Substitutions in a minibinder against general stress protein 26

A histidine, able both to hydrogen-bond and to offer a flat ring for packing, sits on a strand of the site examined here. The target is a putative stress protein from Eubacteriales, general stress protein 26, or possibly one domain of it.

Target sequence: MAEFNTIRQYLYDNKSLVLATVDPAGDPQLRHIGAYNIVGKDIVFLTSADTEKTKQIAANNSVALLFQHEGQRSPKNITIYGHAKVLDPAAAEAASELIRQRRPQIKYDPDVNVIYKVETDTVKVLDFSAEVKQKVYTAAQLA

Starting binder, 87 residues: GMTDEELAELLIFFLEINDYDDPNDENVKKFKELLKEHGFIGEKGLKIFDKVIETLKISIDKAYEIFKENMSDFGDNKEVLKKILSR

Folding the sequences together gives this model.
């Protein structure tokens, strides 16, 4: 619990995460996501509905999220592996409020935006300042 | 009102949520035409905007700094720009 609170703070303080998806050819695709927040062990993020990332997730919802504090000399990075699920309208409205708490300028328009919840399977923590440089947590260990 | 830093963050988030990472993409071209129609972007501003988009592929922090440092080239009406970017 205390270690996960430290993980959560690192995820929250990160400016934009890198979202990895898999396209229909099986090739990895990356982009930055700034409109997100943490819910328990999971991540909610907002995106425009008509994008390559949403088509890719619809075909294969296995994703990875990288948090590395780009531009800061952090000795740590964190990767979340999980599966993305489209939130229904009521859950999306609630998640949009959480996302705006972290990024107040973000506007949610359900006509053109969609919100995903990434259900976390595994968290990998690399910390070059620690005695044990790498720790891997399963969803059960984070409960 | 919104600070230059907050507006730069909003621009970066807008580009991210729309996958606008290629100045030659048709949706990016349409967005630039929208900015031109509202008087937000002249010749100098267009070049800076393209540089922000191209730089975003490489470094979010550098893209952010380029936009923030050149905010004056986006005209005086930041409130209308804020409205456009809030979608």

All structures and binding changes here are computed predictions, not measurements. Each mutant is built on the running best and compared with it. The starting binder has no reliably predicted placement on the target.

1. Problem: Binder N18, in helix 1, and S59, in a loop, have no assignable contacts yet. What is the impact of N18Q with S59H on binding strength? Solution: Predicted binding strength decreases. The mutant also lacks a reliable placement, so contacts cannot explain the drop.

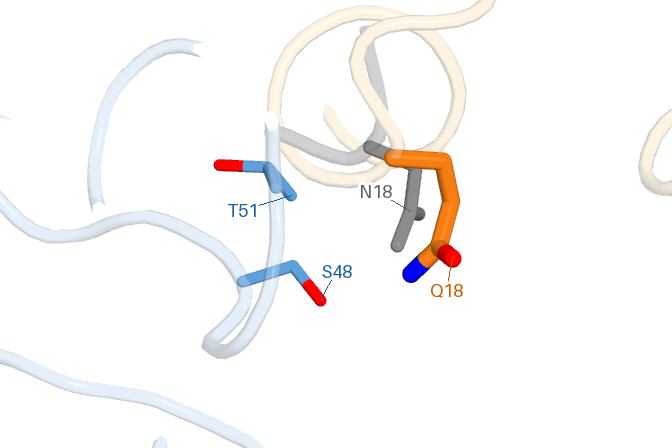
N18Q near target S48 and T51, with the old side chain gray, the new one orange and target residues blue. Dashes in these pictures mark polar contacts in a single prediction; only those that persist from model to model count as bonds in the text.

2. Problem: Does N18L, replacing the same unplaced binder asparagine with a hydrophobic residue, make the association less stable? Solution: Yes, the modelled association becomes less stable. Placement stays uncertain and offers no explanation. The starting binder remains the running best.

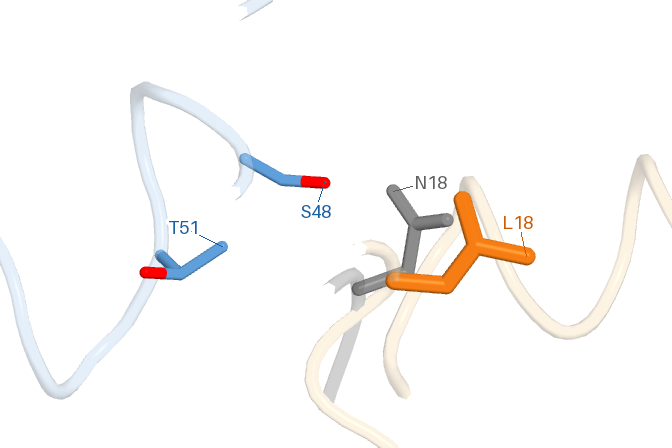
N18L near target S48 and T51.

3. Problem: Binder M2, in a loop, and F13, in helix 1, likewise have no known partners. How do M2L and F13L together affect recognition of the target? Solution: Predicted recognition improves greatly, and both substitutions are carried forward. The binder now docks convincingly, with its L13 against target G34, R103 and I106 and its L2 grazing target Q105. Leucine may fit at 13 where a rigid ring does not, though neither substitution is tested alone.

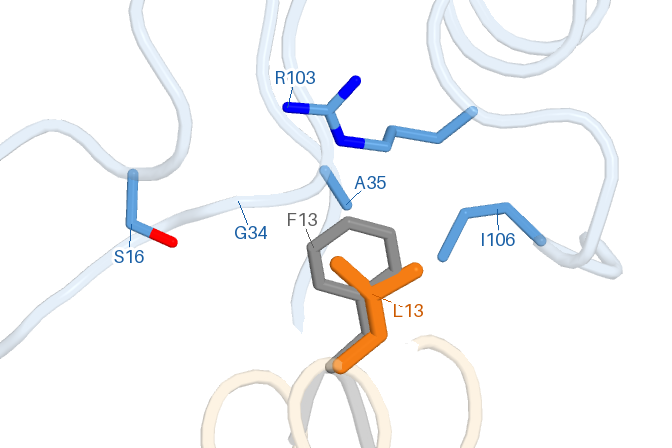
F13L with target S16, G34, A35, R103 and I106.

4. Problem: Binder E16, in helix 1, lies against target H32 and hydrogen-bonds to target S16 and the G34 backbone. How does binding shift, if at all, with E16A? Solution: Predicted binding shifts sharply downward, and the docking becomes unreliable. Alanine's methyl group cannot make those hydrogen bonds, which probably anchor the helix.

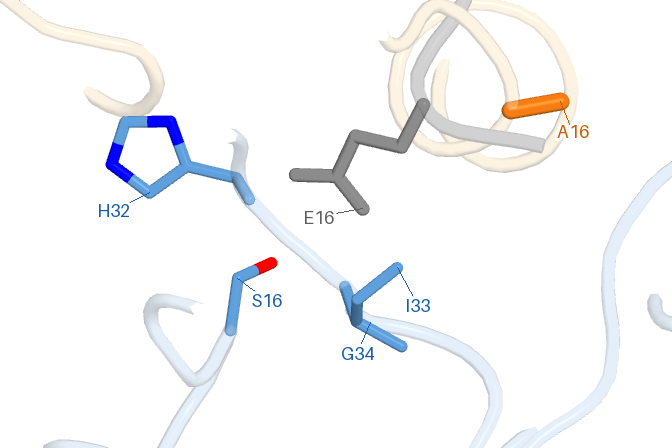
E16A, laid onto the earlier design's pose, with target S16, H32, I33 and G34.

5. Problem: Binder L13 rests on target G34, R103 and I106, binder N18 brushes target S48 and T51, and binder I58, in helix 3, brushes target E70. What happens to binding with L13Q, N18D and I58L? Solution: It likely goes far down, with no trustworthy placement left. A polar amide in leucine's packing site is a plausible cause, but the substitutions cannot be separated.

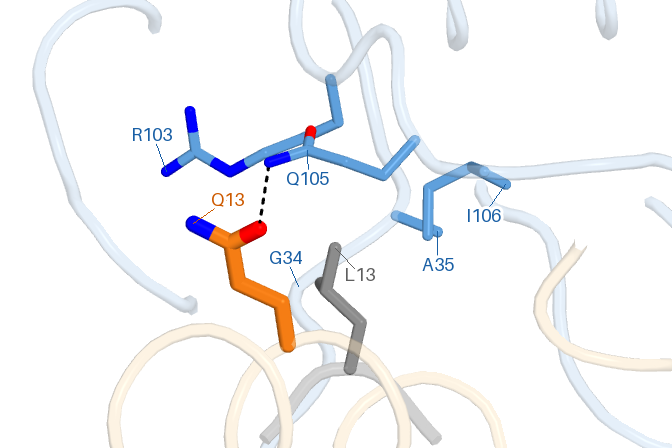
L13Q with target G34, A35, R103, Q105 and I106.

6. Problem: With binder E16 still engaging target S16, H32 and G34, what is the consequence of E16D for target engagement? Solution: Engagement is predicted to be much weaker, and the pose becomes uncertain. Aspartate keeps the charge but is one carbon shorter. Together with the alanine result, this suggests that the carboxylate needs glutamate's reach.

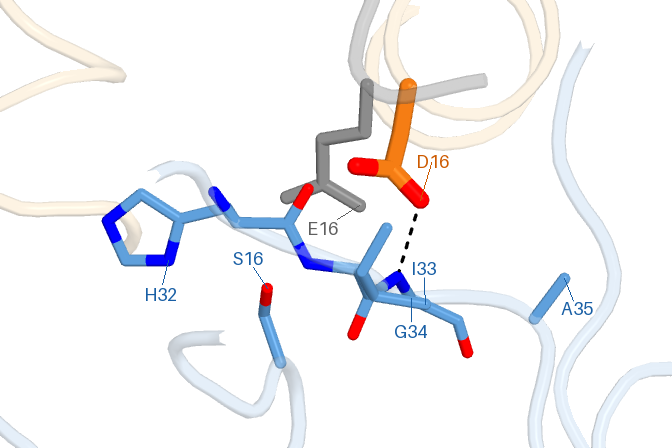
E16D with target S16, H32, I33, G34 and A35.

7. Problem: Binder D19, in a loop, touches target T51 and forms both a salt bridge with target K53 and a hydrogen bond to its backbone. What is the impact of D19V on binding strength? Solution: Predicted strength decreases steeply, and the binder loses its defined placement. Valine's side chain can neither pair with lysine nor accept a hydrogen bond, which likely explains the loss.

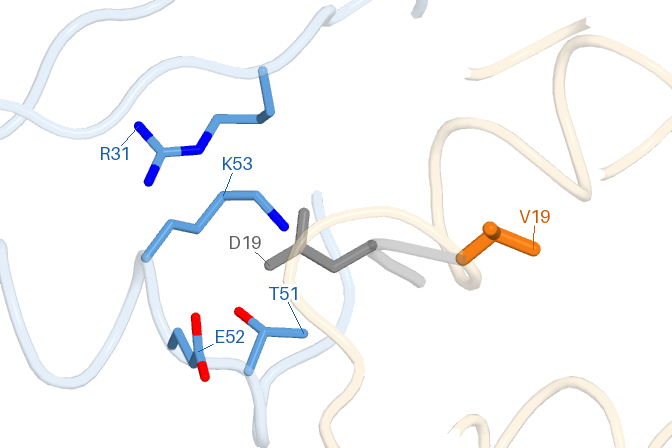
D19V with target R31, T51, E52 and K53.

8. Problem: Binder E6, in helix 1, makes only glancing contact with target Q105. Does E6R make the association less stable? Solution: Yes, the computed association is less stable, even though binder R6 gains a hydrogen bond with target Q105 involving backbone. The contacts do not explain this, although a positive charge may be unwelcome near target R103 and K107.

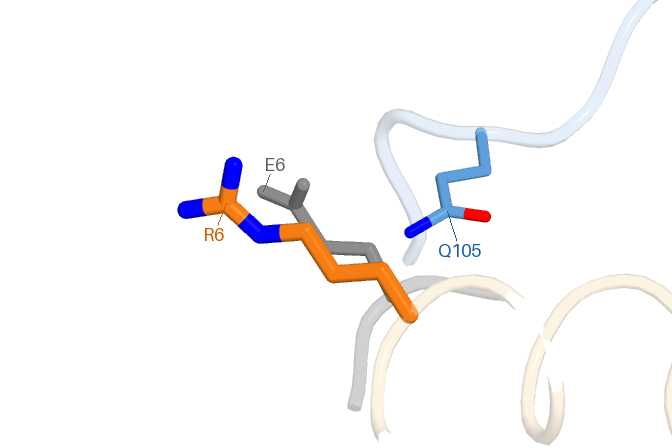
E6R with target Q105.

9. Problem: Binder I58 only skims target E70. What is the effect of I58T on recognition? Solution: Predicted recognition improves, and I58T joins the running best. Binder T58 has no persistent target contact, and binder I17 stops packing against target A35, so the contacts leave the gain unexplained.

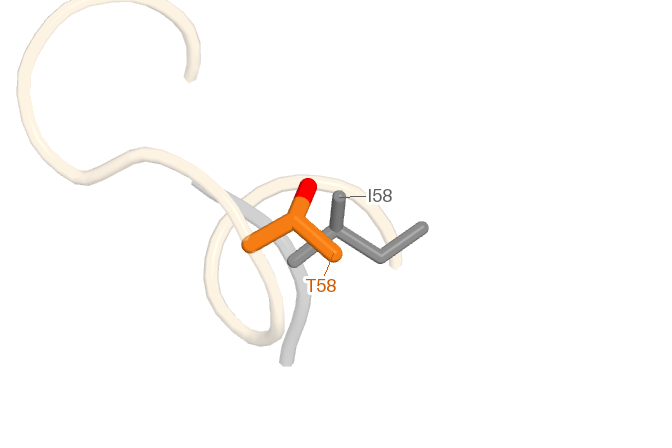
I58T, with no target residue close enough to be drawn.

10. Problem: Binder I60, in helix 4, sits against target K15, S16 and H32 and has a backbone hydrogen bond with target E70. How does binding shift with I60P? Solution: It shifts upward in the prediction, and I60P is kept. Binder P60 still rests on target S16 and H32, without the K15 contact or the hydrogen bond. Elsewhere, binder E16 gains packing on target I33, and binder D61 loses its packing on target K15. Proline often suits the start of a helix and may stiffen this one.

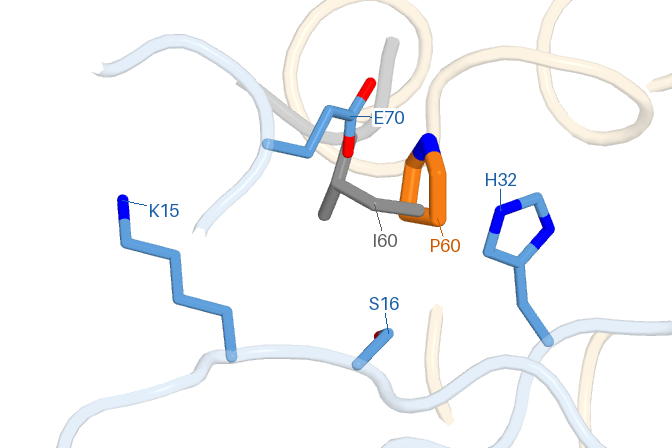
I60P with target K15, S16, H32 and E70.

11. Problem: Binder P60 lies on target S16 and H32, while binder S86, in helix 5, grazes target K107. What happens to binding with P60E and S86R? Solution: It likely goes down a long way. Binder E60 keeps the H32 contact, hydrogen-bonds to target S16 and restores the backbone bond with target E70, while binder R86 hydrogen-bonds to target Q105. Losing proline's rigidity or placing like charges together might outweigh these bonds, but neither substitution is isolated.

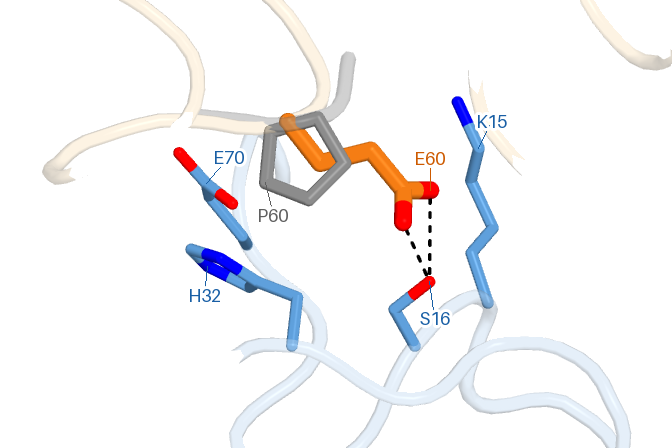
P60E with target K15, S16, H32 and E70.

12. Problem: Binder L13 nestles against target G34, A35, R103 and I106. Binder N18 now hydrogen-bonds to target S48, and binder L56, in helix 3, has a backbone hydrogen bond with target H32. What do L13F, N18W and L56F mean for engagement? Solution: Probably much weaker engagement, as the model no longer settles on a pose. The aromatic rings may crowd the interface, with no single one clearly responsible.

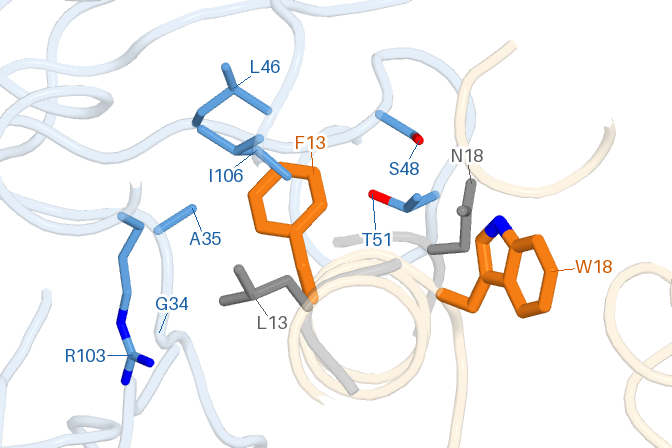
L13F and N18W, laid onto the earlier design's pose, with target G34, A35, S48, T51, R103 and I106.

13. Problem: Binder L10, in helix 1, leans on target Q105, while binder D76 and K83, in helix 5, have no lasting target contact. What is the impact of L10E, D76K and K83D on binding strength? Solution: Predicted strength increases, and all three enter the running best. Binder E10 forms a salt bridge with target K107, and binder E9 and L13 now pack on target Q105. Binder K76 and D83 still make no lasting contact. Among the losses are binder D19's hydrogen bond to the target K53 backbone and binder D61's salt bridge with target K15. The new charge pair plausibly helps, though its share is untested.

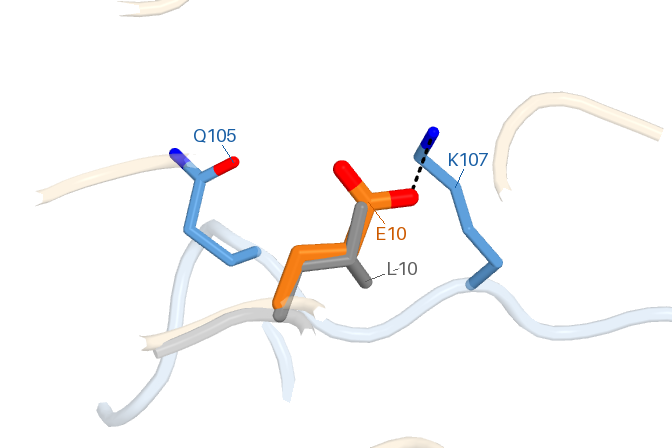
L10E with target Q105 and K107.

14. Problem: Binder L13 now contacts target G34, A35, R103, Q105 and I106. Does L13M make the association less stable? Solution: Yes, predicted stability falls. Binder M13 keeps target R103, Q105 and I106 but loses G34 and A35. An unbranched chain seems to fill this hollow less completely than leucine's forked tip.

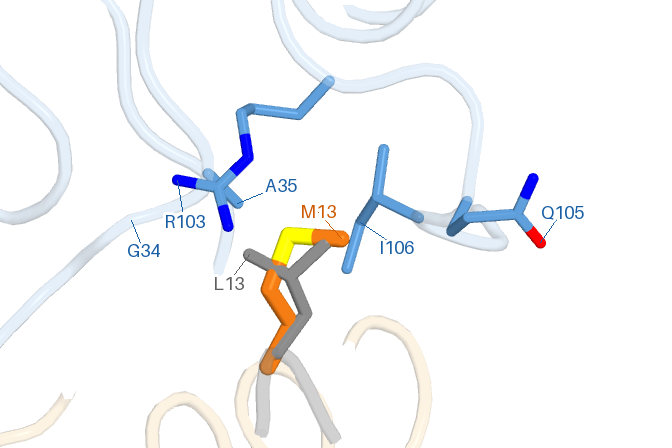
L13M with target G34, A35, R103, Q105 and I106.

15. Problem: Binder L13 occupies that same hollow, while binder N18 and S59 hydrogen-bond to target S48 and E70, respectively. How do L13M, N18S and S59F affect recognition? Solution: Predicted recognition suffers badly, and no dependable pose remains. L13M alone costs less, so disturbing one or both hydrogen bonds probably adds to the damage.

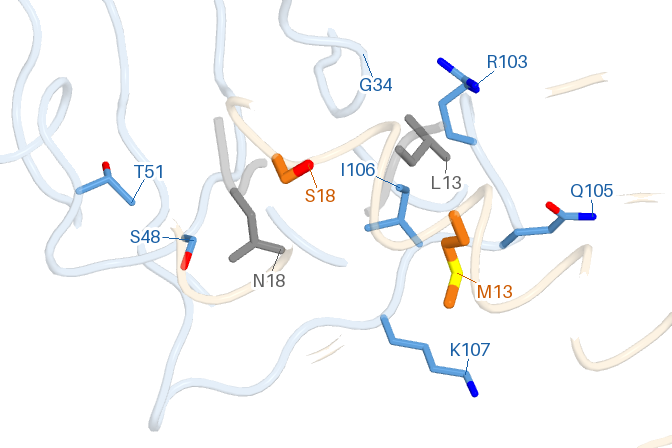
L13M and N18S with target G34, S48, T51, R103, Q105 and I106.

16. Problem: Binder L13 spans the hollow from target G34 and A35 to R103, Q105 and I106. How does binding shift with L13V? Solution: Predicted binding shifts far downward. Binder V13 reaches only target I106, binder E9 leaves target Q105, and binder I17 leaves target I106. Binder K82 also comes near the like-charged target K107. The contacts lost by binder D19 and D61 in mutant 13 return without compensating. Valine appears too short to fill the hollow.

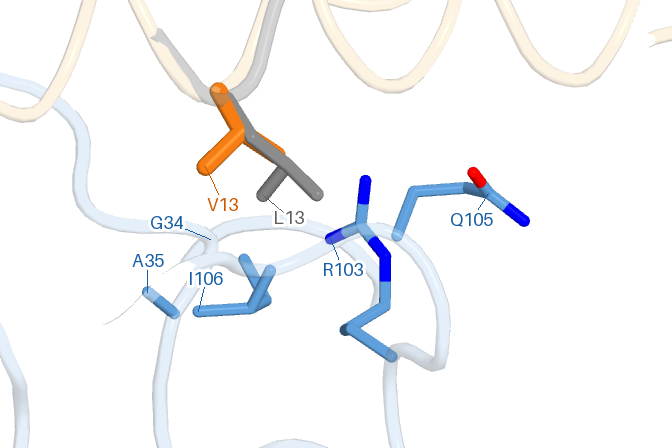
L13V with target G34, A35, R103, Q105 and I106.

The best design overall is mutant 13, carrying M2L, L10E, F13L, I58T, I60P, D76K and K83D. It has a confidently modelled interface and is predicted to bind far better than the start.

Final binder: GLTDEELAEELILFLEINDYDDPNDENVKKFKELLKEHGFIGEKGLKIFDKVIETLKTSPDKAYEIFKENMSDFGKNKEVLKDILSR

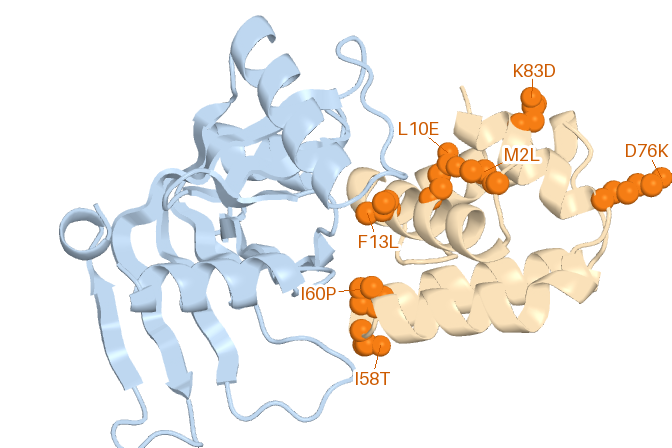
The final complex, with the target pale blue, the binder pale orange and side chains that differ from the start as orange spheres.

The predictions favor an interface carried mainly by binder helix 1 and the loop after it. Binder position 13 wants leucine, covering target G34, A35, R103, Q105 and I106. Position 16 wants a full-length glutamate to reach target S16 and the G34 backbone beside H32, and position 19 favors an acid facing target K53. In the final model, binder I17 packs against target L46, T47 and I106, binder N18 hydrogen-bonds to target S48, and binder E9 and E10 pair with target R103 and K107, though these roles are less directly tested.

Farther along the binder, the predictions favor threonine over isoleucine at 58 and proline at 60, against target S16 and H32, with binder S59 hydrogen-bonding to target E70. They argue against shortening binder L13 or E16, making position 13 unbranched, putting valine at 19 or arginine at 6 and, more tentatively, crowding the interface with aromatic rings.